Side-chain substitutions in a minibinder against a bacterial PilZ domain

The site on this bacterial PilZ domain-containing protein posed a mixed chemical problem. Its largely β-strand surface placed hydrophobic side chains and exposed glycine backbone beside amides and charged groups, so a binder had to cover greasy patches without leaving polar atoms unpaired. Structures and binding changes were all computed rather than measured, each outcome reflecting how a structure prediction model rated that variant's interface.

Target sequence: MKEERRFPRASINTQYCLIGDRGGARGKAKNISPVGVFVHTGESMHVGDRVQINVHLPQYHGSVVSRAEVVWICPKHESCGDQGVGLKWIELSRSDVFRLDNFVRHYQEA

Starting design, a helical minibinder of 81 residues: MTKEEYKELLRRLLREAKSPEEVWDAIKVLYLQVRDGKIEISLKELIDILEEVNPEYVEDFKEELRRNMKNGNFIDYLKRQ

Structure prediction before any mutation:
């Protein structure tokens, strides 16, 4: 079992909205965890870019609003399905960490 | 971005909104930008933009402003800007 190097993530297809220093975007968030979120976007972004993002959770679990940083970019036509960016949370609140951890645990049980 | 570029970005995000929820999604992210000192947009400027772009949501927005005064300093921070 070599899965221990990756934190569990929930697959989602929910709305997000973000604003950063170079612009903003709306679109779909594709997976989420207490450490970050992967979103599809057609906007040009760079590793290290900082944004503030609002991501909805499915099934009326609310949303997460937090600062985040681009840590990875997936160009279109690659394994991520569409052009997207991986974001890590910056200073995610303890209550949001708990909410995301709980969401990921319950969502996977279904 | 300049303040006017921020305002035009906000207009675009608000025009793309298809529900009151999507209007609030953009405003919540703007709140973090204003709170963190990234941009100075006053409550009046925000209301003026909302009246221009989404006039049907202005009353819902004002009601949420009143309610959010109890959940944090979002409204007070914006009013002082």

The binder's first helix lay against target Cys17, Ile19, Gly23 and Gly24, and its second crossed target Gln52, Asn54, His56 and Val65. Each candidate carried substitutions in the binder and was compared with the best design so far.

The first candidate, Arg12Met/Leu32Val/Asp36Gln, was predicted to impair binding. Arg12 had hydrogen-bonded to the backbone of target Gly24, Leu32 had rested on target Gln52, Val65 and Ser66, and Asp36 had formed a salt bridge with target Arg67. The substitutions removed a hydrogen-bond donor, hydrophobic reach and a charge together, and no reliable pose emerged to separate their effects.

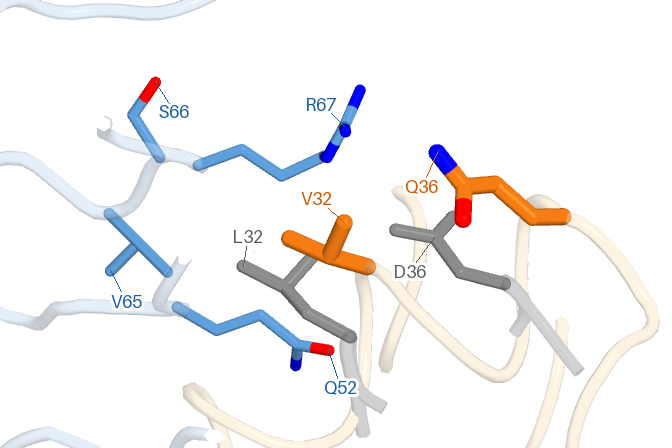
Leu32Val and Asp36Gln near target Gln52, Val65, Ser66 and Arg67, with old side chains gray, new ones orange and target residues blue. Dashes in these pictures mark polar contacts in a single prediction; the description keeps to bonds found in a majority of the models.

Leu13Met/Asp36Glu underperformed in silico. Leu13 had packed against target Cys17 and Ile19, and Asp36 had paired with target Gln52 and Arg67. Both replacements kept the general chemistry while lengthening the side chain, but the model could not place the binder with confidence, leaving the cause unresolved.

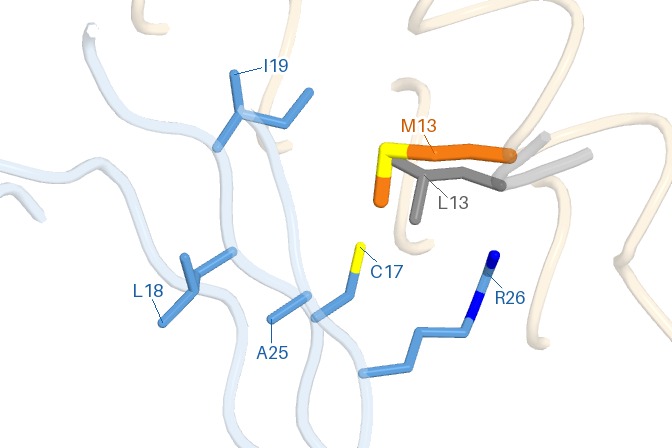
Leu13Met near target Cys17, Ile19 and Arg26.

With Arg12Ser/Glu21Asn, the modelled interaction became much weaker. Serine may have been too short to reach target Gly24, and asparagine removed the charge from a residue that had lain against target His56. Without a dependable pose, neither explanation could be confirmed.

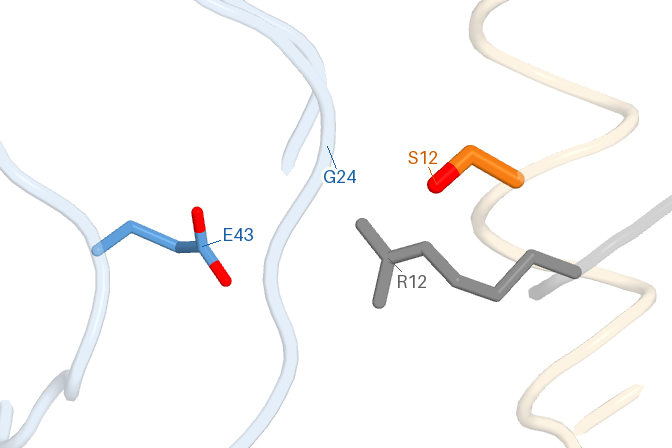
Arg12Ser near target Gly24 and Glu43.

Arg12Lys/Leu13Phe/Lys28Ile left predicted binding essentially unchanged. Phe13 extended the leucine's packing to target Gly24, Ala25 and Arg26, Ile28 stayed on target Val65, and binder Glu22 gained a salt bridge with target Arg26. However, Lys12 lost the bond to Gly24, and the backbone of binder residues 32 and 33 let go of target Gln52. Gains and losses may have cancelled, and the starting design was retained.

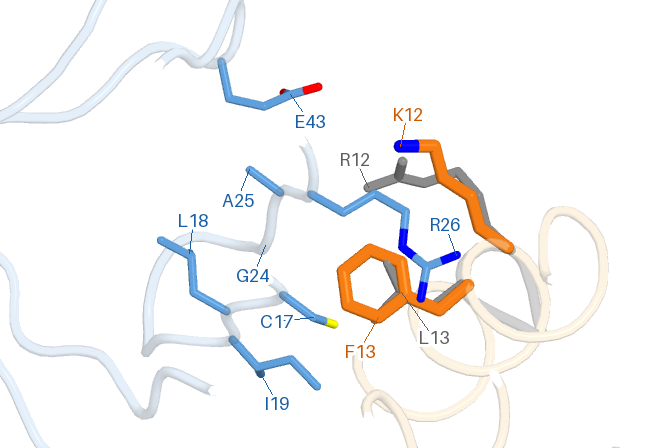
Leu13Phe and Arg12Lys near target Cys17, Ile19, Gly24, Arg26 and Glu43.

Leu30Thr/Gln33Lys/Asp36Glu was predicted to boost binding and became the best design so far. Lys33 kept the glutamine's packing on target Ile19 and Gln52 and its side-chain hydrogen bond to Gln52, a role suited to a long carbon chain with a polar tip. Glu36 also bonded to Gln52 and lay against target Arg67, although without the salt bridge, while position 30 only grazed Ile19 before and after. Binder Lys28 gained contacts with target Asn54 and Ser63, as others with target Gln15, Cys17 and Gly23 lapsed. No single substitution could be credited.

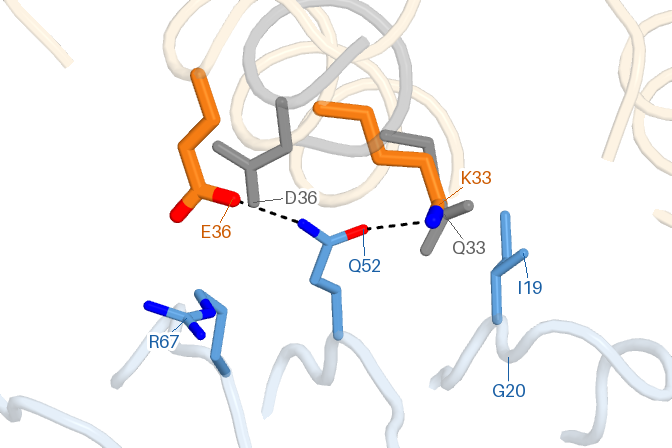
Gln33Lys and Asp36Glu near target Ile19, Gln52 and Arg67.

Leu9Phe alone was predicted to diminish binding sharply. Leu9 had fitted against target Ile19, Gly23 and Gly24, and its replacement yielded no credible complex. Glycines let a neighbor approach the backbone closely, and that tight fit probably could not accommodate a rigid aromatic ring.

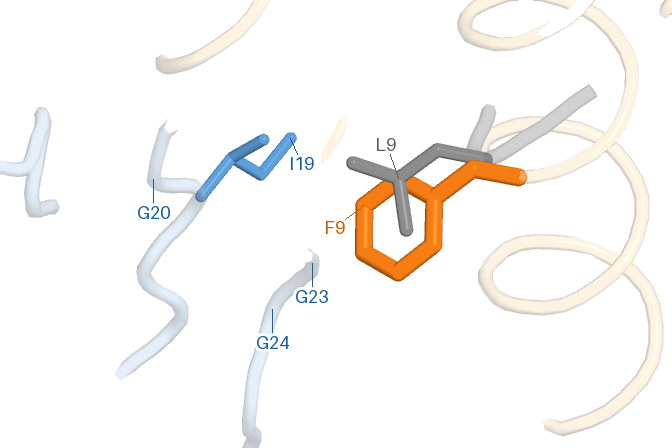
Leu9Phe near target Ile19, Gly23 and Gly24.

Leu9Thr/Ala26Trp/Lys33Thr was inferior by the score. Trp26 packed on target Cys17, Ile19 and Arg26, where alanine had made little contact. However, Thr9 only brushed the glycines, Thr33 scarcely reached target Gln52, and the binder's hydrogen bonds to target Gly24 and Arg26 disappeared. The added bulk apparently did not compensate for two shortened side chains, and may itself have displaced its neighbors.

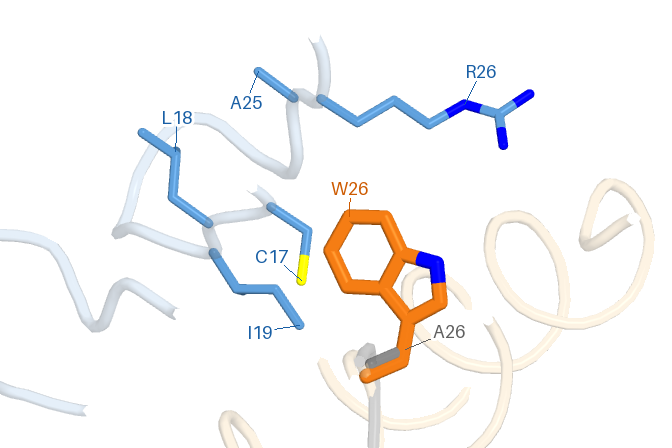
Ala26Trp near target Cys17, Ile19 and Arg26.

The single substitution Lys33Leu weakened the modelled interaction greatly, and the binder could no longer be placed reliably. Lys33 had both packed on target Ile19 and hydrogen-bonded to target Gln52. Leucine could offer packing alone, suggesting that the position needed the reach and polar end shared by glutamine and lysine.

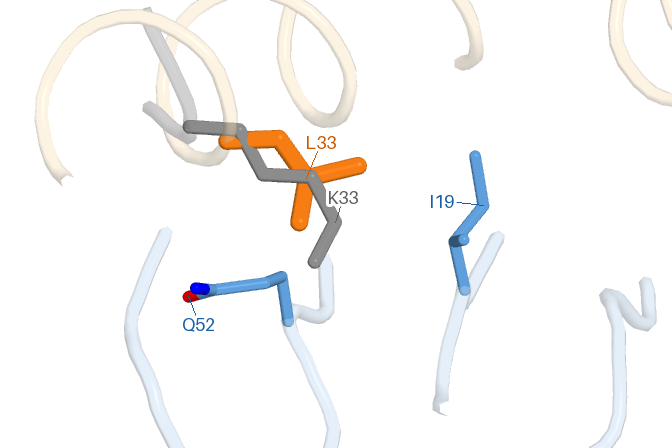
Lys33Leu near target Ile19 and Gln52.

Ile39Val was predicted to improve binding and was carried forward. Neither residue at this loop position made steady contact with the target. Binder Lys33 gained a hydrogen bond to the backbone of target Ile19, while binder Lys28 stopped packing on target Asn54. The smaller side chain may have let the adjacent helix settle differently, but the contacts gave no direct explanation.

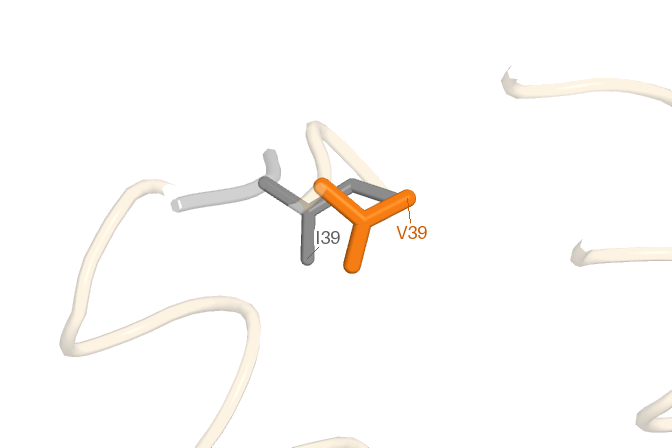
Ile39Val, with no target residue close enough to be drawn.

For Tyr6His/Arg12Leu, the model predicted far poorer binding and gave no trustworthy pose. Tyr6 had packed on target Ile19, whereas Arg12 by then barely reached target Gly24. A smaller, more polar ring may have covered the isoleucine less well, although a contribution from Leu12 could not be excluded.

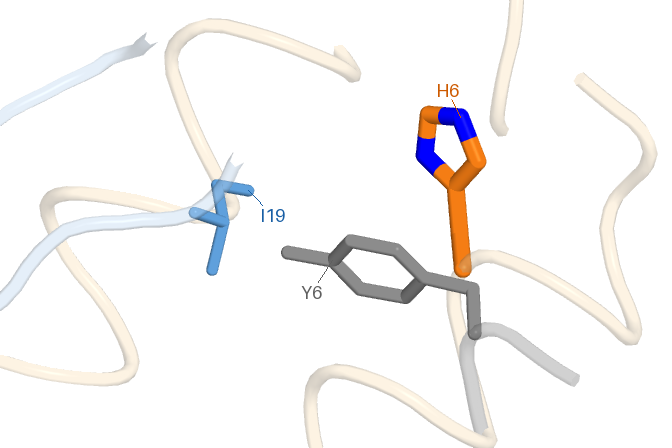
Tyr6His near target Ile19.

Leu9Ala/Asp25Ala/Lys79Arg underperformed by a wide margin in silico. Leu9 had covered target Gly23 and Gly24, Asp25 had hydrogen-bonded to target Gln15, Asn54 and His56, and Lys79 had no steady contact. Two interface side chains were thus cut to methyl groups, and with the pose uncertain, this candidate alone could not show which mattered.

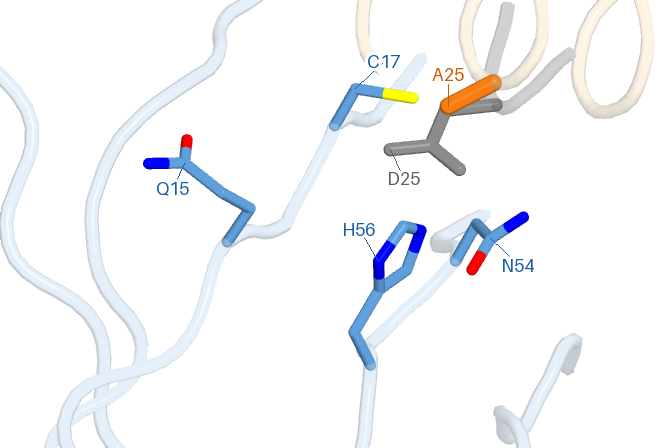
Asp25Ala near target Gln15, Asn54 and His56.

Asp25Ala/Leu43Met outperformed the best design so far in silico and replaced it. Ala25 gave up the aspartate's hydrogen bonds and simply packed on target Asn54, while position 43 remained away from the target. Burying a carboxylate costs solvation energy, which those bonds may not have repaid, although Met43 could also have contributed indirectly. The result pointed to Leu9Ala as the likelier liability in the preceding candidate.

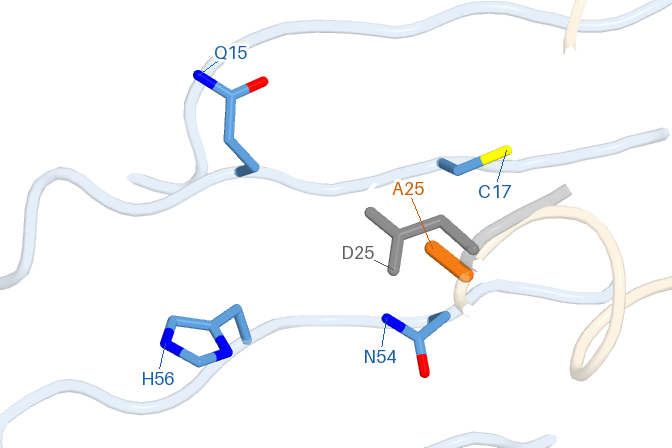
Asp25Ala near target Gln15, Cys17, Asn54 and His56.

Leu9Ala/Trp24His/Asn73Arg was predicted to impair binding severely, with no well-defined pose. Of the replaced residues, only Leu9 had steadily touched the target, at Ile19, Gly23 and Gly24. Alanine probably left that patch uncovered, in keeping with the earlier results at this position, although losing Trp24 might also have disturbed the binder's fold.

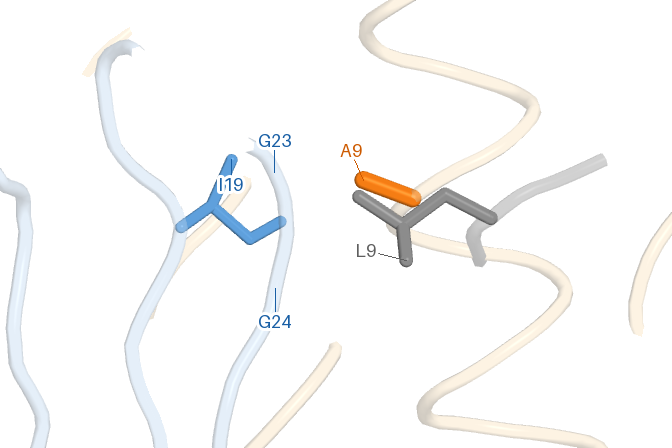
Leu9Ala near target Ile19, Gly23 and Gly24.

The modelled interaction was much weaker with Glu21Tyr/Glu22Leu. Glu21 had hydrogen-bonded to and packed on target His56, and the backbone of Glu22 had bonded to target Arg26. No convincing pose remained, possibly because two carboxylates were removed from beside a histidine and a positively charged arginine.

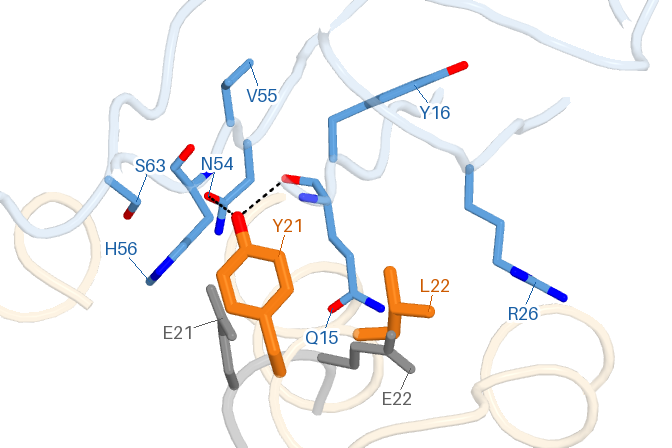
Glu21Tyr and Glu22Leu near target Gln15, Arg26, Asn54 and His56.

Leu13Phe on its own made no appreciable difference to predicted binding and was not kept. The ring preserved the leucine's contacts with target Ile19 and Arg26 and added target Cys17, Gly24 and Ala25. The position evidently had room for a larger hydrophobic group, but broader contact brought no computed advantage.

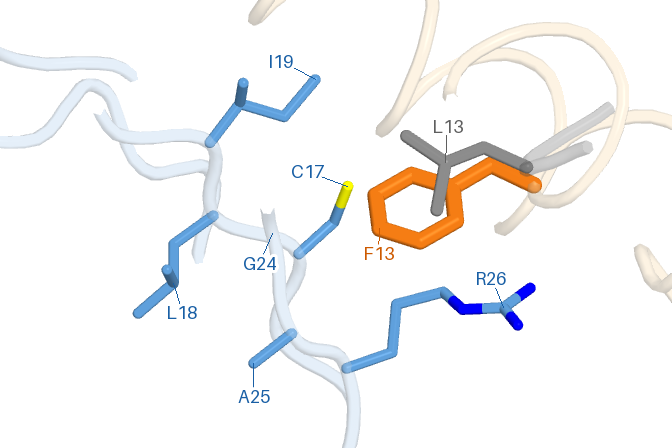
Leu13Phe near target Cys17, Ile19, Gly24, Ala25 and Arg26.

Met69Ala was about level by the score and was not adopted. Neither side chain at this position in the fourth helix made steady contact with the target, consistent with the lack of effect.

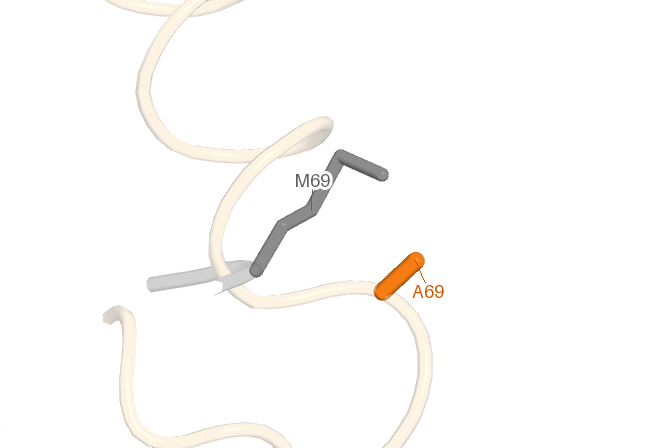
Met69Ala, with the old binder laid onto the new pose and no target residue close enough to be drawn.

The best design overall carried Asp25Ala/Leu30Thr/Gln33Lys/Asp36Glu/Ile39Val/Leu43Met. It was predicted to bind far better than the starting design, and its interface was modelled with confidence.

Final sequence: MTKEEYKELLRRLLREAKSPEEVWAAIKVTYLKVREGKVEISMKELIDILEEVNPEYVEDFKEELRRNMKNGNFIDYLKRQ

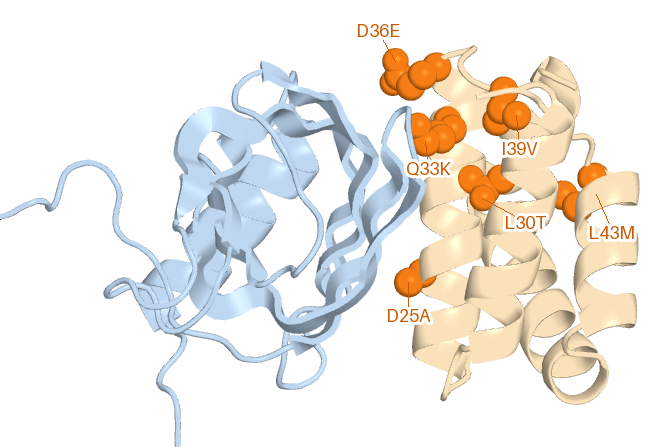
The whole final complex, with the target pale blue, the binder pale orange and side chains that differ from the start as orange spheres.

The predictions favored hydrophobic cover for target Ile19 and its neighboring glycines, supplied by binder Tyr6, Leu9, Leu13 and Val29, with binder Leu32 resting on target Gln52, Val65 and Ser66. Position 9 appeared to need leucine's size and shape, whereas position 13 accepted leucine or phenylalanine. Position 33 favored a long side chain with a polar tip, able to lie on Ile19 and hydrogen-bond to Gln52. Alanine sufficed at position 25 against target Asn54. Around this center, the favored design placed binder Glu21 at target His56, Lys28 at target Asn54 and Ser63, and Glu36 in a salt bridge with target Arg67, while the backbone of binder residues 13 and 22 held target Arg26. The predictions argued against enlarging or shrinking Leu9 and against removing the polar tip at position 33. Less firmly, since the substitutions came in combinations, they disfavored replacing Tyr6, uncharged residues at position 12 and loss of the glutamates at positions 21 and 22.